The starting design was a 78-residue minibinder with two helices, and it had no clearly defined way of sitting on its target, DprA-like DNA processing chain A from Caudoviricetes. All the structures and binding effects described here were computed by prediction, and none was measured at the bench.

Target sequence: MILGITGTRNPISEEQHAWLDLAIAEAERVHHGACVNADEDSHDLALEYGAEIVVHPPTNERLMMPREKWYIRDRISVRPAKPYNDRNRDIVSECDELLALPDGPYRQGSGTWNTVRFALAARKPVTIVYPDGRRRVYPDAAGWKGPVNPSSVHADGRNPTTE

Starting binder: RPRRRSGMSDDERRERRRRTIGRVIGILISNFPDDFEEVVAEFFRDNGDGPSPAAIEELIETLIEMYRSLIAQILEVL

Structure prediction before any mutation:
């Protein structure tokens, strides 16, 4: 299984890390965005499990993980740097399913939530793990009605917090 | 392209997954007790003096659906 990662550039919770560990244990290849925290934790876990890694760096280097980690062993591939949303689309196109680790509810303009929408539009399964460890699975776009947060009334009954 | 490589033995990988599954079970019990407890509590309310084999099978199917990914991970380490 080829796993795509998107997530916060803030530290992830212990709960998010536990679910991430389980997901990466099943992955043969992990694609991530080269940023600190969610991406770097995914990179470190993939190294521990011996998965193949594909790094998709952004052209904006401000919040990138240490570059030396990209070259510490064979079986790590590095894609050309691209603007955030272009490399997010590449991650989605190259994976079988997406795991998203947001720092909270849906937020407009979030790279994490943009990547979730890209994956659903590309008919890729999406799993979302919130900071409290709540896990939501979207096997396709059928239950997704656009921007979603706990107070949204525009989504149908598929809001992540309503289970 | 190089094949998958790991410094972790098969036994070390299996043990790590067991520990991580335990962490996730702890999260489910601690943070979402109502999801699990309500399913189990409703089952016992509906089957008071003794559940039929069919009722037990339905409970198992409900729990499997709620925790499908976790159960798959557990089965791989058994």

Each mutant was made from the baseline, the best design up to that point, and all swaps were in the binder.

## Mutant 1: L70I

L70I, in the second helix, was predicted to bind worse. Neither version settled convincingly on the target, so there were no contacts to explain the difference, and the starting design remained the baseline.

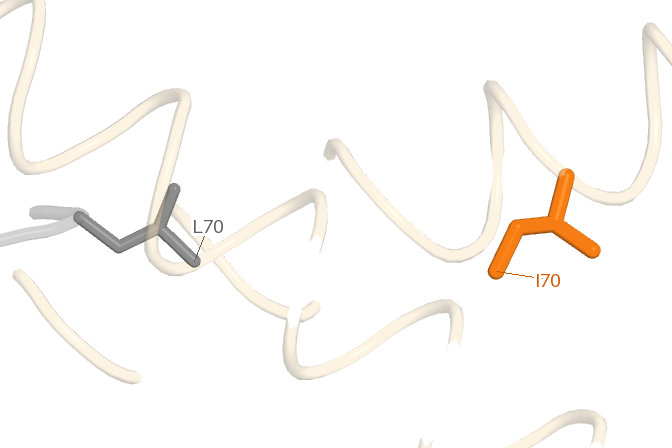
L70I, with the old binder laid onto the new pose, the old side chain gray and the new one orange; target residues, otherwise blue, are too distant to appear. Each close-up shows one of several predicted models, with close polar atoms joined by dashes; the discussion ignores those that don't recur across predictions.

## Mutant 2: R13Y

With R13Y, in the first helix, the modelled interface improved. The binder now took a definite position, with its Y13 hydrogen-bonded to the backbone of target A25 and resting against target Y49. Tyrosine probably suited this spot by offering both a hydroxyl and an aromatic face. This mutant became the baseline.

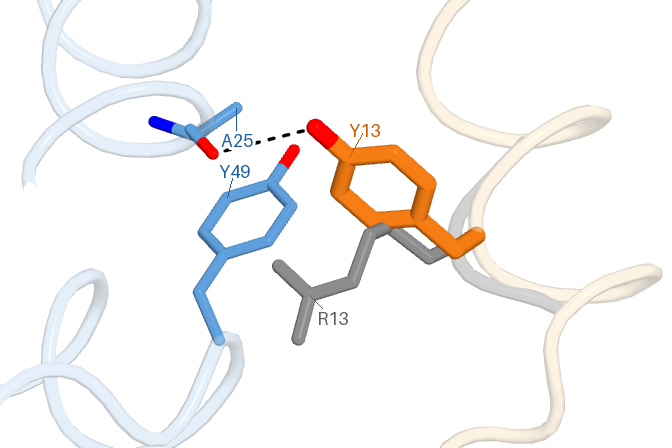
R13Y with target A25 and Y49.

## Mutant 3: Y13E, R16K, R17F

Combining Y13E, R16K and R17F made the modelled interface deteriorate sharply, leaving no reliable placement. Binder R16 had formed salt bridges with target D21 and E48, and binder R17 with target E26. Losing the tyrosine and making the helix less positive beside these acids plausibly hurt, though no swap could be singled out.

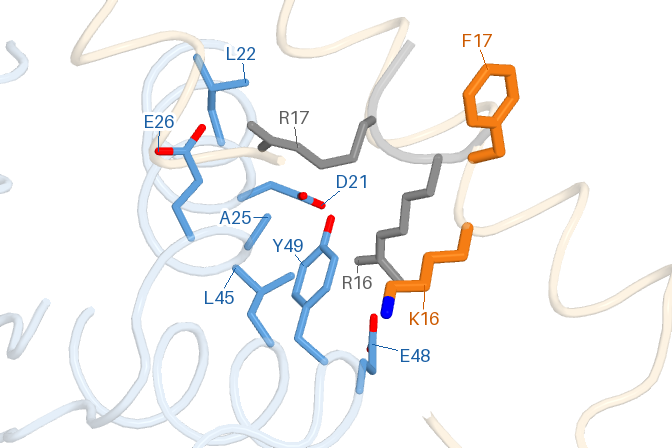
R16K and R17F laid onto the earlier pose, with target D21, E26, E48 and their neighbours.

## Mutant 4: R5G

The loop swap R5G was predicted to bind worse. The arginine had only grazed target Y49, and glycine made no lasting contact. Binder R3 gained hydrogen bonds to the backbone of target A25 and A27 and touched target G50, so the contacts did not explain the decline.

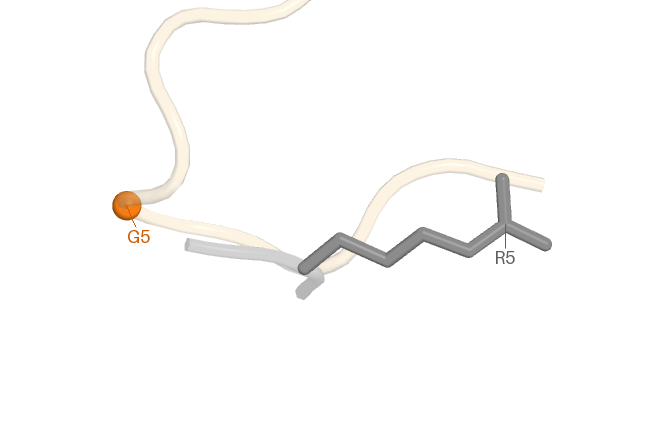
R5G, with the old binder laid onto the new pose and no target residue in range.

## Mutant 5: R23K

R23K left predicted binding essentially unchanged. Lysine lay against target A18 as arginine had, while a hydrogen bond to the backbone of target A25 passed from binder Y13 to binder R3. The swap was not kept.

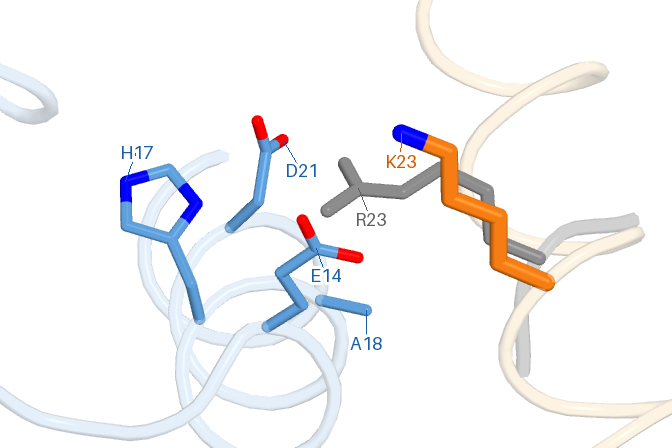
R23K with target E14, H17, A18 and D21.

## Mutant 6: R17L, R23E, I27L

The mutant carrying R17L, R23E and I27L was predicted to bind far worse, and its position became uncertain. These first-helix sites had contacted target E26, A18 and E15, respectively. Leucine could not replace the salt bridge from binder R17, and the added glutamate may have been unwelcome near the target's acidic helix, but the effects were inseparable.

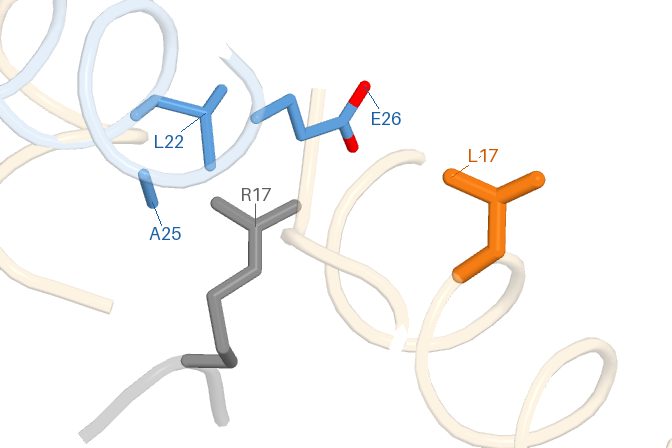
R17L laid onto the earlier pose, with target L22, A25 and E26.

## Mutant 7: L70Y

The modelled interface deteriorated with L70Y. Leucine had brushed target W19 and L22, whereas tyrosine held no consistent contact. Binder N31 also lost its hydrogen bond to the backbone of target D132, and new salt bridges to target R135 and R136 apparently did not compensate.

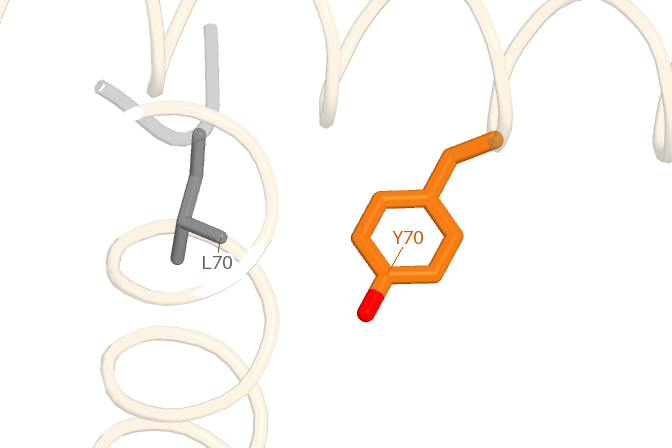
L70Y, with the old binder laid onto the new pose and no target residue nearby.

## Mutant 8: R3M, Y13H, I21L

Together, R3M, Y13H and I21L were predicted to bind worse, with no dependable pose. Binder R3 had been free of the target, and binder I21 had only skimmed target L22. That made Y13H the likeliest cause, since histidine lacks tyrosine's reach to the backbone of target A25, but it was not tried alone.

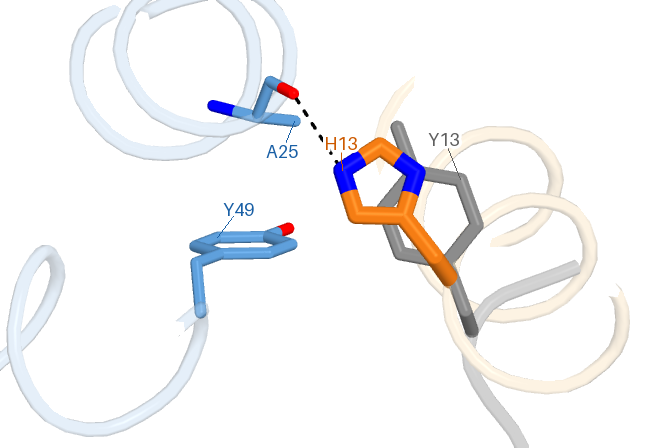
Y13H with target A25 and Y49.

## Mutant 9: R3D, S6T, R23I

After R3D, S6T and R23I, the modelled interface deteriorated. Binder position 3 stayed unengaged, T6 settled against target G50 where serine had made several glancing contacts, and the isoleucine still met target A18. Elsewhere, binder T20 lost its hydrogen bond to target D21, which may have contributed.

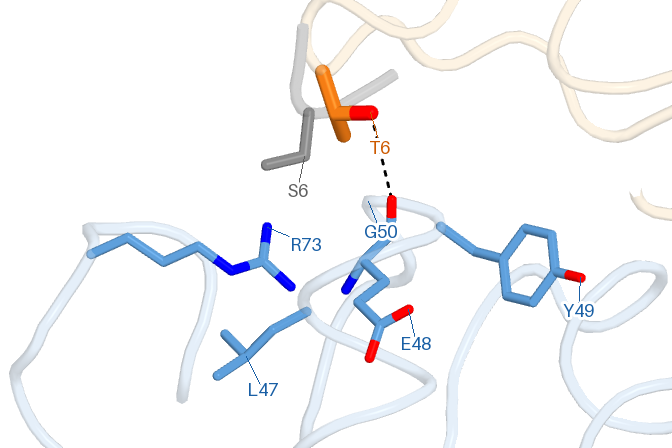
S6T with target L47, E48, Y49, G50 and R73.

## Mutant 10: R3A

R3A made no appreciable difference to predicted binding. Neither side chain engaged the target persistently, suggesting that this loop arginine was dispensable. Binder Y13 gained some packing against target A25, but the baseline stayed as it was.

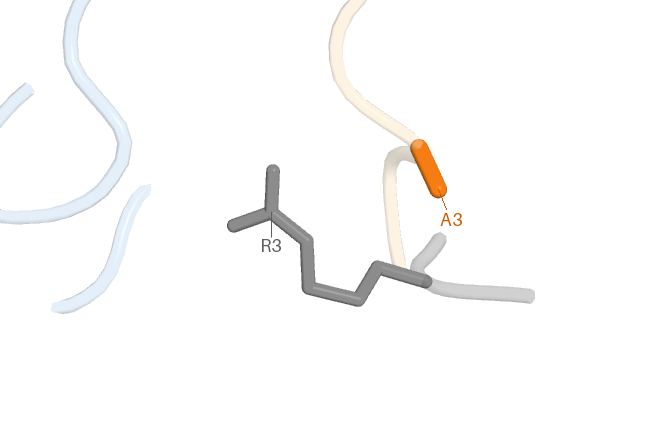
R3A, with the old binder laid onto the new pose and no target residue close enough to show.

## Mutant 11: T20I

T20I alone was predicted to bind far worse. The threonine, in the first helix, had nestled against target D21 and L22 and hydrogen-bonded to the aspartate. With isoleucine the binder lost its defined position, probably because a bulkier side chain without a hydroxyl fitted poorly beside that carboxylate.

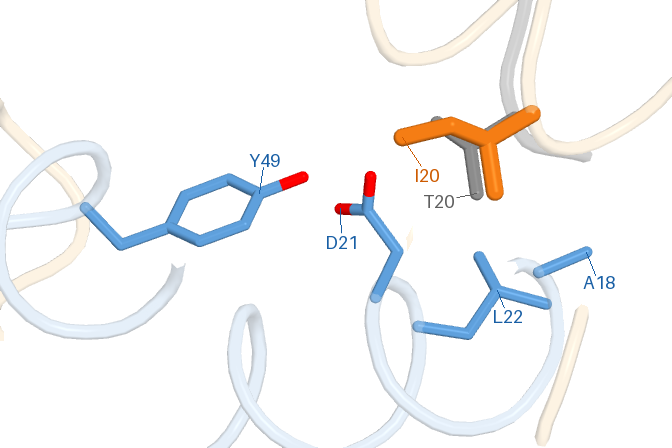
T20I with target A18, D21, L22 and Y49.

## Mutant 12: M8L, R16K, Q73E

The modelled interface deteriorated severely under M8L, R16K and Q73E, and no trustworthy pose remained. Binder M8 and R16 had both leaned on target Y49, and binder Q73 on target L22. A new negative charge beside that leucine could have been costly, although the three swaps were confounded.

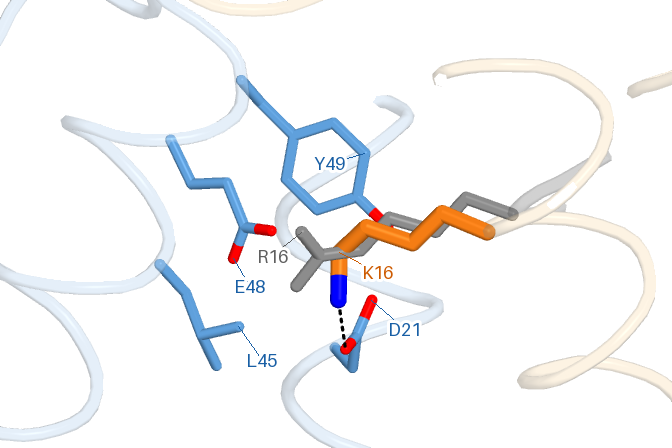
R16K with target D21, L45, E48 and Y49.

## Mutant 13: R1M, R23L, F32Y

With R1M, R23L and F32Y, the design was predicted to bind much worse and no longer docked clearly. Binder R1 had made no stable contact, while binder R23 had rested on target A18 and binder F32 on target D132, G133 and R134. Either contact site might have been disturbed.

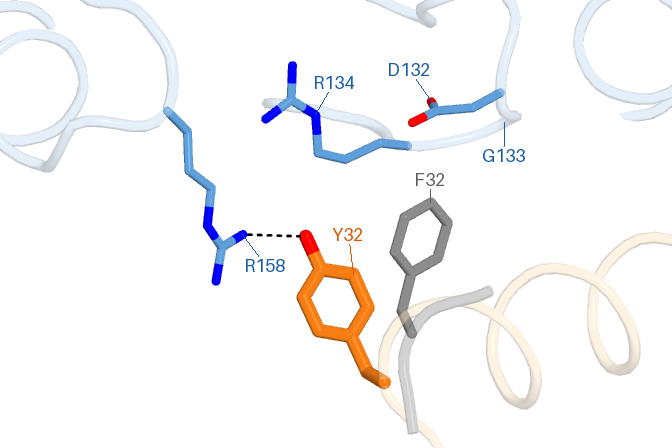
F32Y with target D132, G133, R134 and R158.

## Mutant 14: R16H

R16H caused the modelled interface to deteriorate greatly, leaving the binder's placement unresolved. Arginine had bridged target D21 and E48 and hydrogen-bonded to target Y49. Histidine is shorter and mostly neutral, so it probably could not serve the two acids.

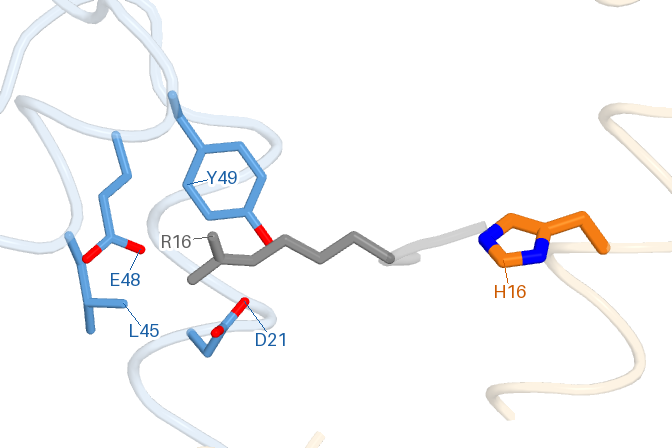
R16H laid onto the earlier pose, with target D21, L45, E48 and Y49.

## Mutant 15: M8L, V24I, F32Y

The combination of M8L, V24I and F32Y was predicted to bind worse. The leucine retained contact with target Y49, and the isoleucine with target A18 and W19. The tyrosine, however, gave up phenylalanine's contacts and merely grazed target R135, while binder D35 lost its salt bridge to target R134. Those losses may have outweighed the contacts gained elsewhere.

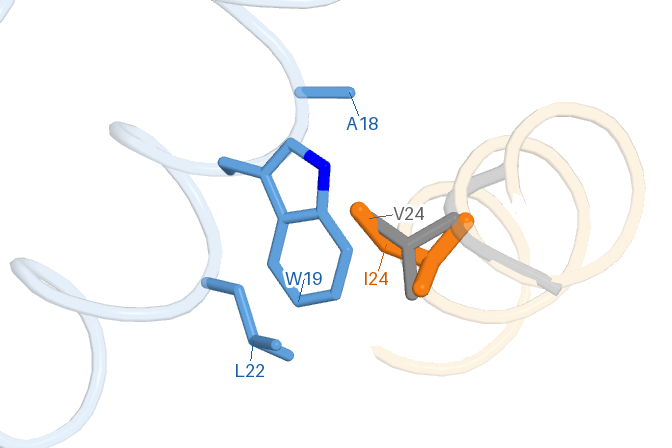
V24I with target A18, W19 and L22.

## Mutant 16: I27V

I27V was predicted to bind far worse. Isoleucine had lain against target E15, and with valine the binder found no settled position. The side chain was only one carbon smaller, which suggested that close packing mattered here.

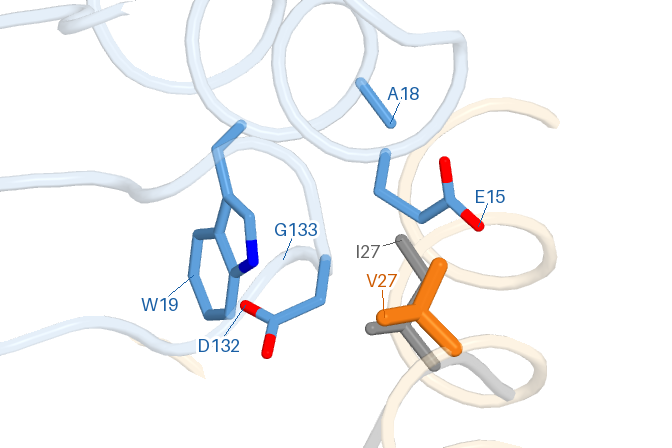
I27V with target E15, A18, W19, D132 and G133.

## Mutant 17: R16K, P33L, V40I

With R16K, P33L and V40I, the modelled interface improved greatly, and this mutant became the baseline. Lysine kept the salt bridges to target D21 and E48 and lay against target E48 and Y49, though without arginine's hydrogen bond to the tyrosine. Binder positions 33 and 40 had no sustained target contact before or after.

Elsewhere, binder E76 gained a salt bridge to target R135, binder M8 and N31 gained packing against target E48 and R134, respectively, and binder F32 lost its contacts. Replacing a proline may have regularized the first helix, but no swap was isolated, and R16K had also appeared in two mutants that fared far worse.

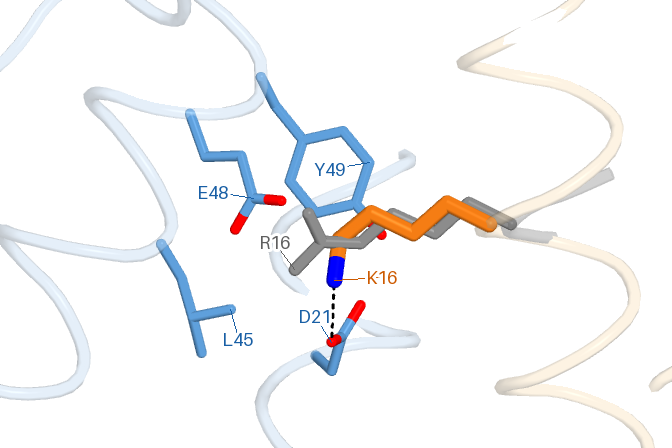
R16K with target D21, L45, E48 and Y49.

## What the target wanted

The best design overall carried R13Y, R16K, P33L and V40I. It had a well-defined modelled interface and was predicted to bind far better than the start.

Final binder: RPRRRSGMSDDEYREKRRRTIGRVIGILISNFLDDFEEVIAEFFRDNGDGPSPAAIEELIETLIEMYRSLIAQILEVL

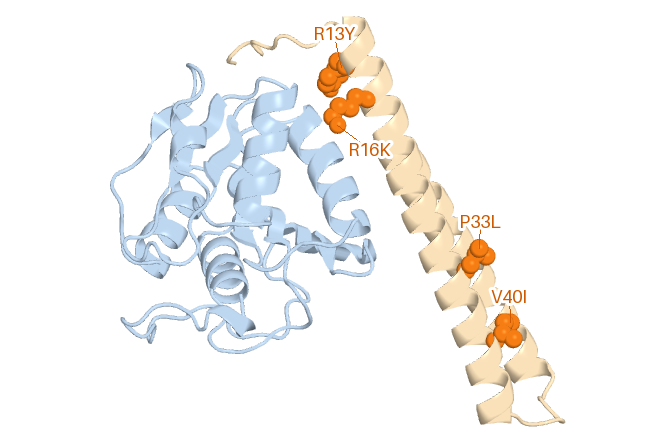
The final complex, with the target pale blue, the binder pale orange and side chains that differ from the start as orange spheres.

The predictions favored a binder helix matched to a surface that mixed acids with hydrophobic patches. That meant tyrosine at binder position 13 for target A25 and Y49, a long positive side chain at 16 for target D21 and E48, and threonine at 20 for target D21. Arginine at 17 paired with target E26, although it was only ever replaced alongside other swaps.

Further along, binder V24, L28 and V77 covered the hydrophobic patch formed by target A18, W19 and L22, and binder I27 fitted against target E15 and G133. Beyond that the charge preference reversed, with binder D35 and E76 pairing with target R134 and R135, and binder N31 adding hydrogen bonds.

The predictions argued against histidine at binder position 16, isoleucine at 20 and valine at 27, and less strongly against glycine at 5 and isoleucine or tyrosine at 70. Combinations that removed the binder's Y13, R17 or R23, or introduced F32Y, also fared poorly.